Engineer: The target is a bacterial thioredoxin-like fold domain-containing protein: MEIKILGPGCPKCKALYKAVTETVEEMGVSADVKKVEKLDEIIEAGVMLTPGLIINGKVKVTGKVPGKEDIKKYIQQEI

The starting design is an antibody Fv: VH: QVQLVQSGAEVKKPGASVKVSCKAFGYDFTMYFMHWVRQAPGQGLEWVGWIAALTGITNYAQKFQGRVTMTRDTSISTAYMELSRLRSDDTAVYYCARVTVLAPRLDIWGQGTMVTVSS VL: DIQMTQSPSSVSASVGDRVTIACRASESIGSEVNWYQQRPGKAPQLLIYAASSLHSGVPSRFSGSGSGTDFTLTINSLQPEDFATYYCQQYYTYRFTFGGGTKLEIK

Predicted complex (target, then binder):
Amino acid sequence: MEIKILGPGCPKCKALYKAVTETVEEMGVSADVKKVEKLDEIIEAGVMLTPGLIINGKVKVTGKVPGKEDIKKYIQQEI
Amino acid sequence: QVQLVQSGAEVKKPGASVKVSCKAFGYDFTMYFMHWVRQAPGQGLEWVGWIAALTGITNYAQKFQGRVTMTRDTSISTAYMELSRLRSDDTAVYYCARVTVLAPRLDIWGQGTMVTVSS
Amino acid sequence: DIQMTQSPSSVSASVGDRVTIACRASESIGSEVNWYQQRPGKAPQLLIYAASSLHSGVPSRFSGSGSGTDFTLTINSLQPEDFATYYCQQYYTYRFTFGGGTKLEIK
Repeated sequence: MEIKILGPGCPKCKALYKAVTETVEEMGVSADVKKVEKLDEIIEAGVMLTPGLIINGKVKVTGKVPGKEDIKKYIQQEI
Repeated sequence: QVQLVQSGAEVKKPGASVKVSCKAFGYDFTMYFMHWVRQAPGQGLEWVGWIAALTGITNYAQKFQGRVTMTRDTSISTAYMELSRLRSDDTAVYYCARVTVLAPRLDIWGQGTMVTVSS
Repeated sequence: DIQMTQSPSSVSASVGDRVTIACRASESIGSEVNWYQQRPGKAPQLLIYAASSLHSGVPSRFSGSGSGTDFTLTINSLQPEDFATYYCQQYYTYRFTFGGGTKLEIK
């Protein structure tokens, strides 16, 4: 499972990264969690609002930090 | 020097379709999103949707879902908006406007395209 | 979707006056509000982004403030070219919404 956190390192971006890594650990899921911070790569992924959450190439959220229950749902959709 | 130039005014009958073009000049077309916003005579601004110029990914306002199609041709730096099954309340000026990703805002607007739907 | 409510719907003022226009969001949206000016017969133009940041080339008599649900555009010392309609717009979600507009008329 590949999880990408898209954004230039803004406060919401950092919060999303933390929430995702904590949720992955709590769920015991094997996932490769990456940051994508370059503007051209963010645009190439089709993300207009940062932060973006992409799991297995599918955009799950843009522009906000979802709660942990929503992050669990997004990860479960890709299991 | 940065500008968006839209196609000319259109007069349509109810039930027809219209396709408006928006050509970009003076910037890297693929590095921005293109939004479409309409304004009925004497009314406020209404967001129609956006297209990612690089990928073609779209998002439409729910009101227009199923009737609007946004496309682009990156080789000529042009975005398109097609609205089908026109009705008289689709009469409006249709604007294209670009959006920057960081702190999103509609910083450059086209001149507008008047679309008139009359029986 | 997030509703943006502008008030007043119109205001009459004289050159040199100070005018304040309000915009209220239906939920807390941080500072993720833009303001646009539209002169009669023209396309809208960006004035303010991120609630308070002045767009390049916009005169300093324009200012924006607010966060959460309540936002304000202020025009100090009105000029003849400022008689126009003003719109707020939220970008908290990727589904943008505009306020209903405030028409600023010459008294």

How does it sit?

Analyst: Structures and binding effects here are all computed, with no assay behind them. Numbering is sequential along each chain, with HC and LC marking the binder's heavy and light chains. HC Phe33, His35, Trp50, Val99 and Val101 join LC Phe96 around target Met48. HC Met31, Leu54 and Thr55 meet the target helix bearing Asp40, Ile43 and Glu44. HC Pro104 and LC Tyr94 rest against target Leu49, while LC Glu32 forms a salt bridge with target Lys12.

Engineer: Any binding benefit from LC Tyr92Ile?

Analyst: None. It's a large predicted liability. The tyrosine only grazes target Lys12, Leu49 and Gly63, yet the variant cannot be placed reliably. Those light contacts don't explain the loss.

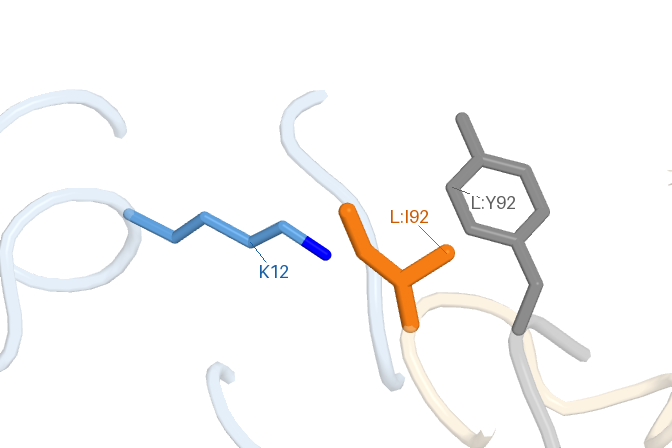
LC Tyr92Ile near target Lys12, with the old side chain gray, the new one orange and target residues blue. In every panel, a dashed line is a polar contact in that particular model; the description keeps to bonds found in a majority of the models.

Engineer: Is HC Met31Phe harmful or helpful to the complex?

Analyst: Very harmful, by prediction. Methionine lies against target Asp40 and Ile43, and with phenylalanine the binding arrangement is uncertain. A rigid ring may not fit where a flexible chain does.

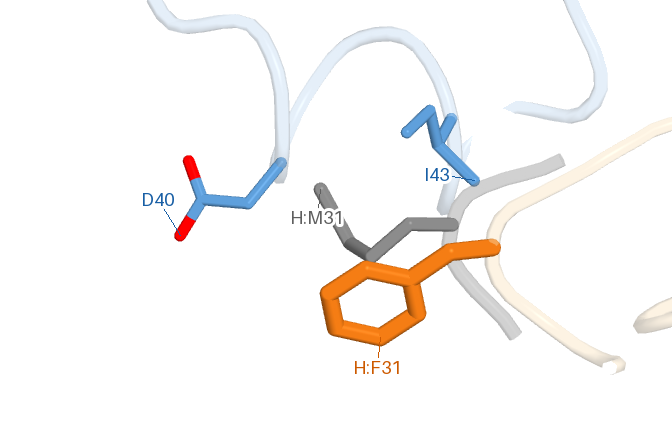
HC Met31Phe beside target Asp40 and Ile43.

Engineer: True or false: LC Thr93Tyr strengthens binding.

Analyst: False; predicted binding gets weaker. Threonine just brushes target Leu49. The variant has no dependable placement, so crowding by the ring is only a guess.

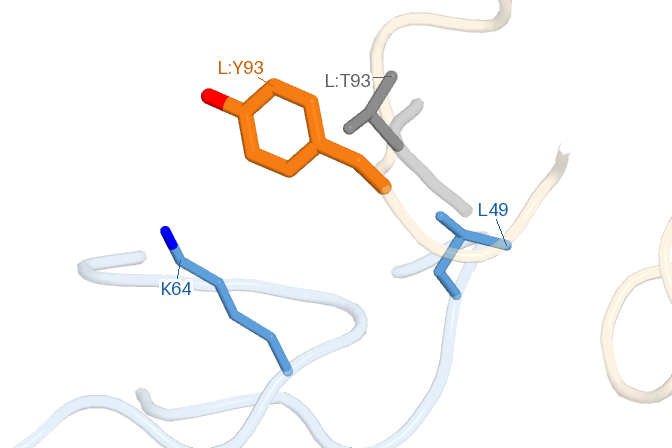
LC Thr93Tyr near target Leu49 and Lys64.

Engineer: Is binding preserved with HC Thr55Val?

Analyst: Preserved and greatly improved in the model, so this becomes the baseline. Both residues lean on target Glu44, and HC Met31 loses its contact with target Asp40. Trading a hydroxyl for a methyl may suit the carbon portion of the glutamate, though the contacts don't explain so large a gain.

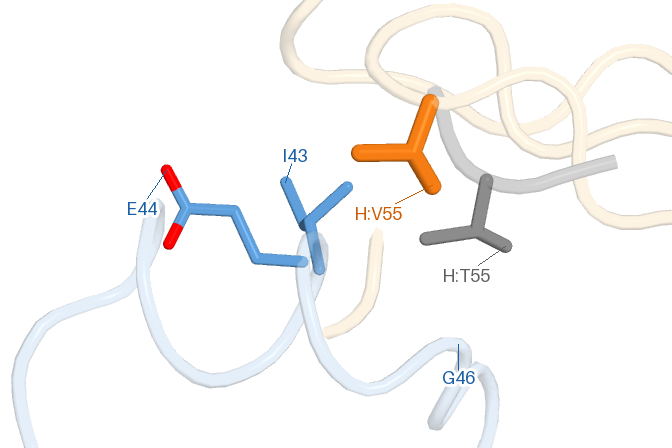
HC Thr55Val beside target Ile43, Glu44 and Gly46.

Engineer: On this baseline, is LC Tyr92Ile predicted to strengthen or weaken binding?

Analyst: Predicted to weaken it. Here the tyrosine lies against target Lys64, whereas isoleucine merely skims target Leu49 and Gly63. It probably lacks the ring's reach.

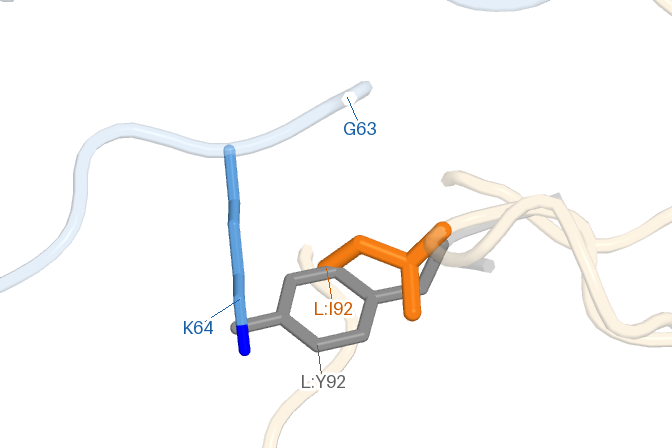
LC Tyr92Ile near target Gly63 and Lys64.

Engineer: With LC Tyr92Thr, is binding tightened or loosened?

Analyst: Loosened, by the look of the prediction. Threonine also gives up target Lys64 and only grazes Leu49 and Gly63. Polar and nonpolar replacements both lose, suggesting that the ring's size or shape matters.

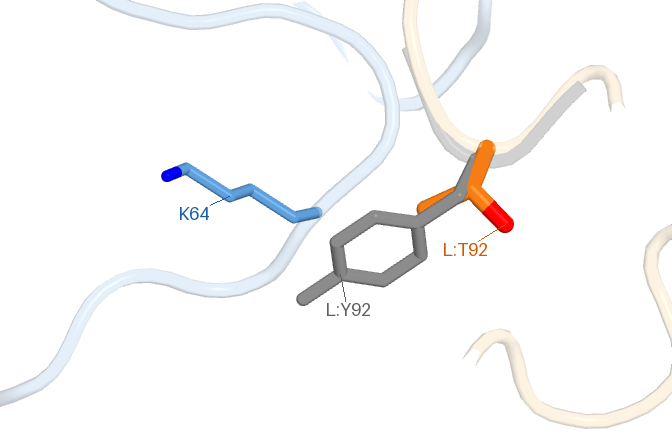
LC Tyr92Thr near target Lys64.

Engineer: Any binding benefit from HC Phe33Ser?

Analyst: None. It's a severe liability in the model. The ring spans target Ile43, Gly46, Val47 and Met48, and with serine no trustworthy arrangement emerges. A small polar group presumably cannot cover that nonpolar patch.

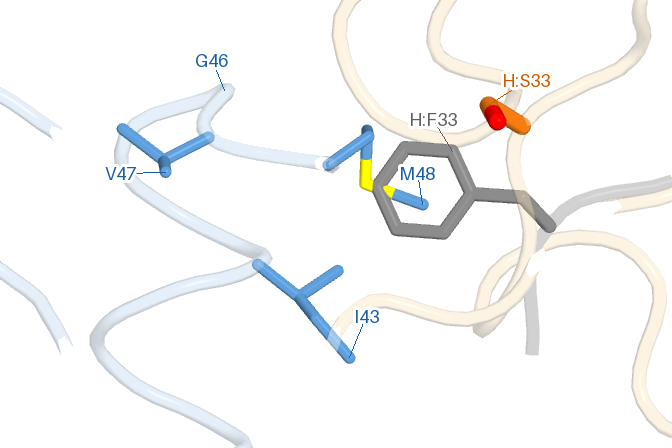
HC Phe33Ser with target Ile43, Gly46, Val47 and Met48.

Engineer: Is HC Ile57Asn harmful or helpful?

Analyst: Neither; it's predicted to be roughly neutral, so isoleucine stays. Packing against target Gly46 gives way to a hydrogen bond with its backbone. That bond may only repay the cost of taking the amide out of water.

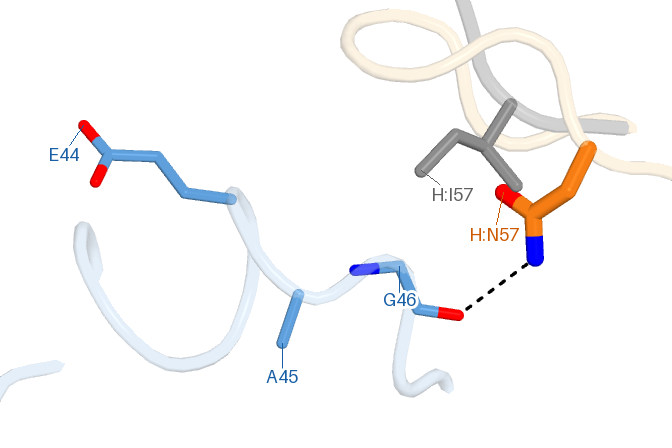
HC Ile57Asn beside target Glu44, Ala45 and Gly46.

Engineer: True or false: a step combining HC Leu54Ile, LC Thr93Glu and LC Phe96Trp strengthens binding.

Analyst: False; modelled binding gets weaker. HC Ile54 keeps target Ile43 and Glu44, LC Glu93 still hardly reaches target Leu49, and LC Trp96 adds Leu49 to its Met48 contact. However, HC Val55 loses target Glu44 and LC Tyr94 loses target Leu49. Disturbed neighbors may be the cost, but no single swap can be blamed.

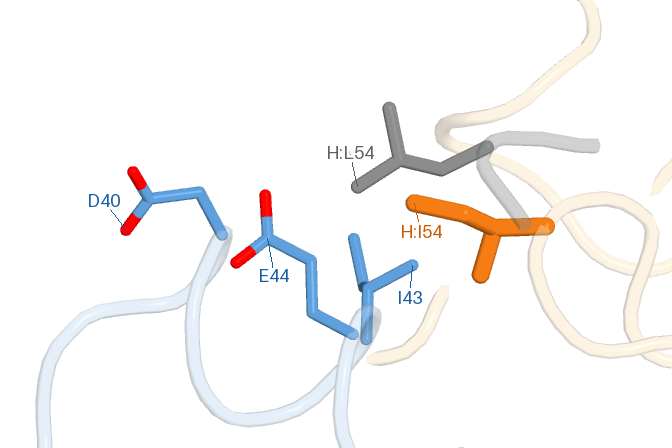
HC Leu54Ile beside target Asp40, Ile43 and Glu44.

Engineer: Is binding preserved with HC Met31Ile and HC Phe33Ile?

Analyst: No, it's predicted to fall sharply. In the baseline, methionine touches target Leu39 and Ile43 while phenylalanine covers Ile43 and Gly46 through Met48. The variant's placement is unreliable. Branched chains may fit this surface poorly, though the two effects cannot be separated.

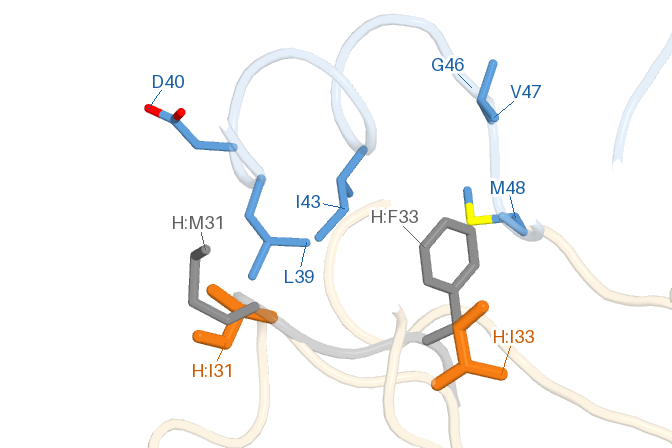
HC Met31Ile and HC Phe33Ile with target Leu39, Asp40, Ile43 and Gly46 through Met48.

Engineer: Is HC Leu54Trp predicted to strengthen or weaken binding?

Analyst: Predicted to weaken it greatly. Leucine fits against target Ile43 and Glu44, while tryptophan leaves the docking in doubt. Its double ring is possibly too bulky beside the helix.

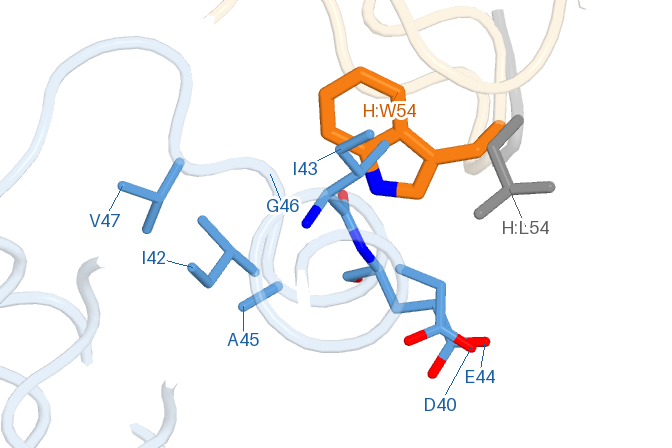
HC Leu54Trp overlaid on the earlier design's pose, near target Asp40 and Ile42 through Val47.

Engineer: With HC Phe33Leu, HC Val55Asn and LC Thr93Ile, is binding tightened or loosened?

Analyst: Much loosened, going by the model. The original residues supply, respectively, the ring against target Met48 and its neighbors, packing on Glu44, and a faint touch on Leu49. The new contacts are uncertain. Losing the ring again may contribute, but this step doesn't isolate it.

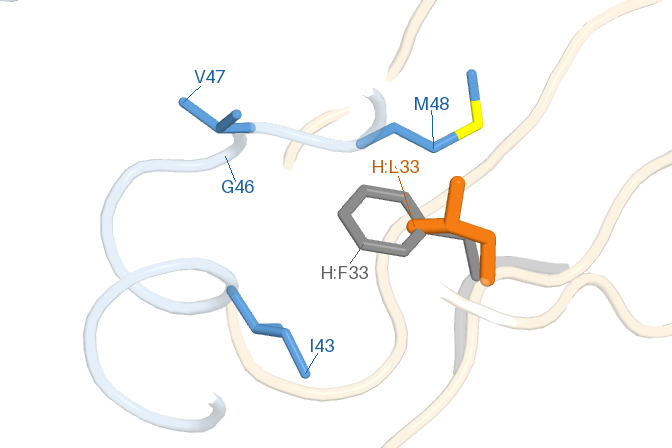
HC Phe33Leu overlaid on the earlier design's pose, with target Ile43, Gly46, Val47 and Met48.

Engineer: Any binding benefit from HC Leu54Arg with HC Val99Thr?

Analyst: Yes, a predicted benefit, and both enter the baseline. Arginine keeps leucine's packing on target Ile43 and Glu44 and adds salt bridges to Asp40 and Glu44. Threonine only brushes target Met48, where valine sits snugly. A long, positive side chain plausibly suits this acidic helix, although the gain belongs to the pair.

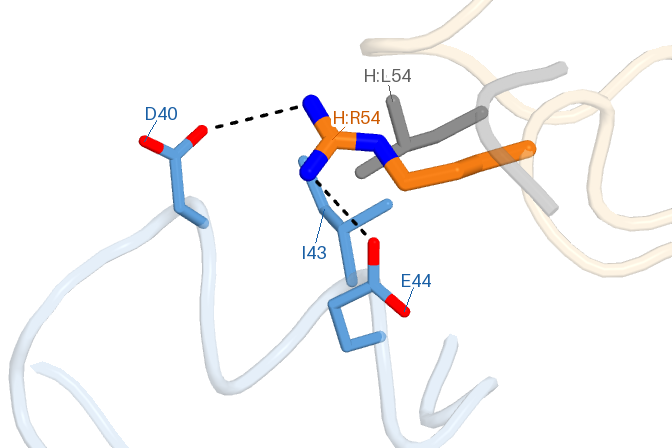
HC Leu54Arg beside target Asp40, Ile43 and Glu44.

Engineer: Is HC Thr100Phe harmful or helpful?

Analyst: Helpful, by prediction, and it carries forward. Threonine scarcely meets target Met48, whereas phenylalanine settles against target Leu39, which HC Val101 relinquishes. LC Tyr94 also gains target Met48. The ring probably gives the leucine better nonpolar cover.

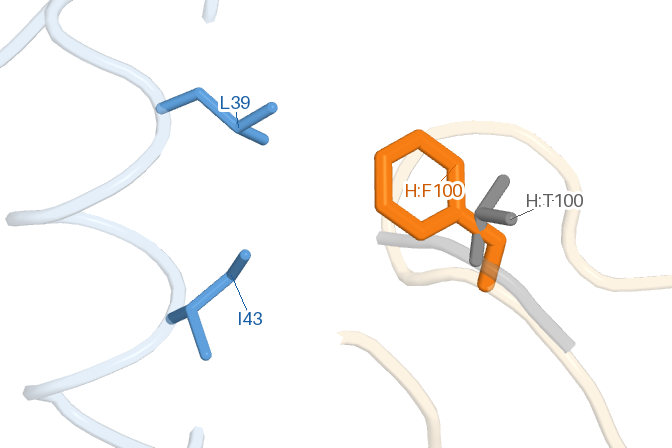
HC Thr100Phe near target Leu39 and Ile43.

Engineer: True or false: HC Phe100Ile strengthens binding.

Analyst: False; computed binding gets weaker, so phenylalanine stays. Isoleucine loses target Leu39 and finds no lasting contact of its own. Being hydrophobic seems insufficient without the ring's reach.

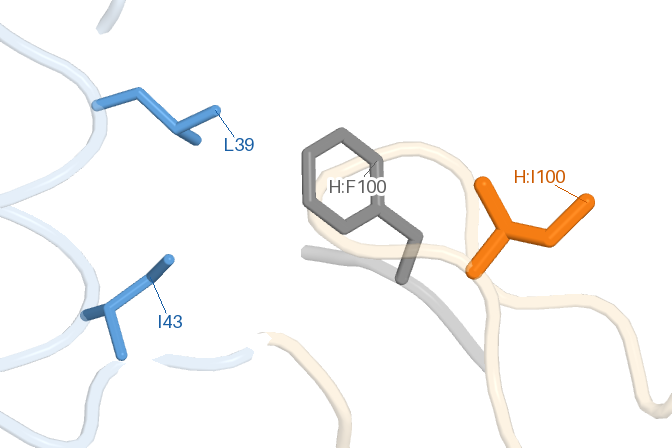
HC Phe100Ile near target Leu39 and Ile43.

Engineer: Is binding preserved with LC Gly30Asp, LC Tyr94Glu and LC Phe96Leu?

Analyst: Preserved and improved in the prediction, so all three join the baseline. Aspartate forms a salt bridge with target Lys12, where glycine has no stable contact. Glutamate retains tyrosine's packing on target Met48 and Leu49 and hydrogen-bonds to their backbone. It also packs against and hydrogen-bonds to target Thr62. Leucine keeps phenylalanine's contact with target Met48. The added polar partners likely help, but their individual shares are unknown.

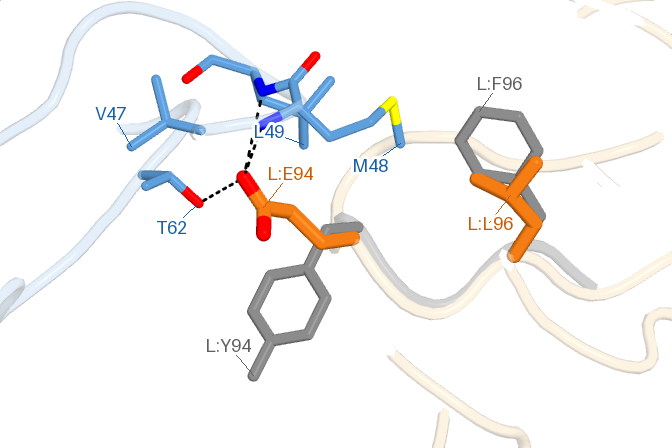
LC Tyr94Glu and LC Phe96Leu with target Val47, Met48, Leu49 and Thr62.

Engineer: Is HC Pro104Asp predicted to strengthen or weaken binding?

Analyst: Predicted to weaken it severely. Proline rests on target Leu49, but aspartate holds no consistent contact, and HC Phe100 loses target Leu39. A charge probably suits this nonpolar spot badly, and proline may also hold the loop in shape.

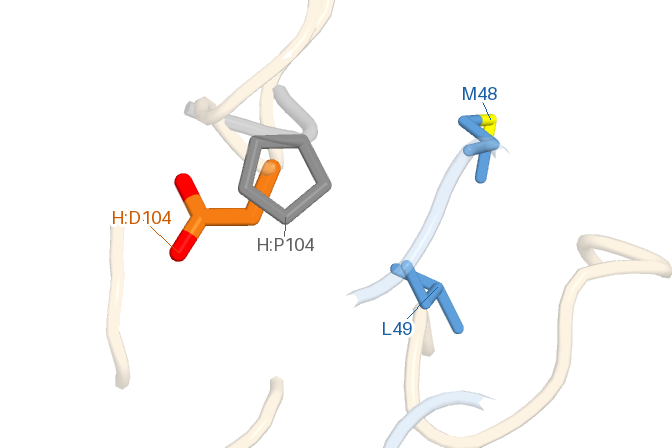
HC Pro104Asp near target Met48 and Leu49.

Engineer: Which design ranks highest overall?

Analyst: The current baseline: VH: QVQLVQSGAEVKKPGASVKVSCKAFGYDFTMYFMHWVRQAPGQGLEWVGWIAARVGITNYAQKFQGRVTMTRDTSISTAYMELSRLRSDDTAVYYCARTFVLAPRLDIWGQGTMVTVSS VL: DIQMTQSPSSVSASVGDRVTIACRASESIDSEVNWYQQRPGKAPQLLIYAASSLHSGVPSRFSGSGSGTDFTLTINSLQPEDFATYYCQQYYTERLTFGGGTKLEIK

It carries HC Leu54Arg, Thr55Val, Val99Thr and Thr100Phe, plus LC Gly30Asp, Tyr94Glu and Phe96Leu. Its predicted binding is far better than the starting design's, and its interface is modelled with confidence.

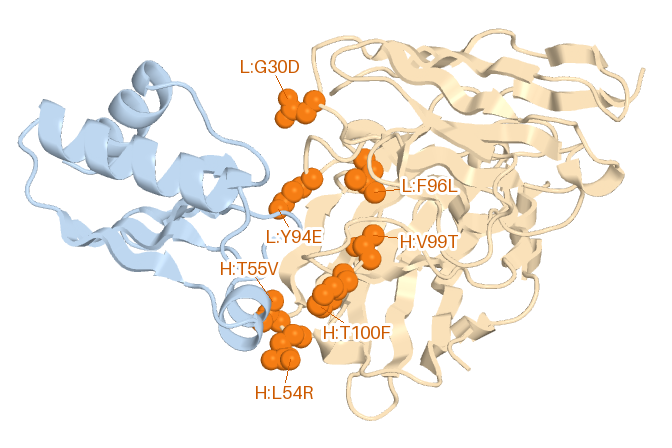
The whole final complex, with the target pale blue, the binder pale orange and side chains that differ from the start as orange spheres.

Engineer: So what does this target want from a binder?

Analyst: The predictions favor a largely nonpolar center, with HC Phe33, His35, Trp50, Val101 and LC Leu96 around target Met48, and HC Pro104 on target Leu49. Along the target helix, they favor flexible HC Met31, small nonpolar HC Val55 and aromatic HC Phe100. Another ring, LC Tyr92, suits target Lys64.

Around that center they favor matched polar partners, though these come from combined swaps: HC Arg54 for target Asp40 and Glu44, LC Asp30 joining LC Glu32 at target Lys12, and LC Glu94 for target Thr62 and the backbone of Met48 and Leu49.

They argue against removing the rings at HC 33, HC 100 or LC 92, adding bulky rings at HC 31, HC 54 or LC 93, and replacing HC Pro104 with aspartate.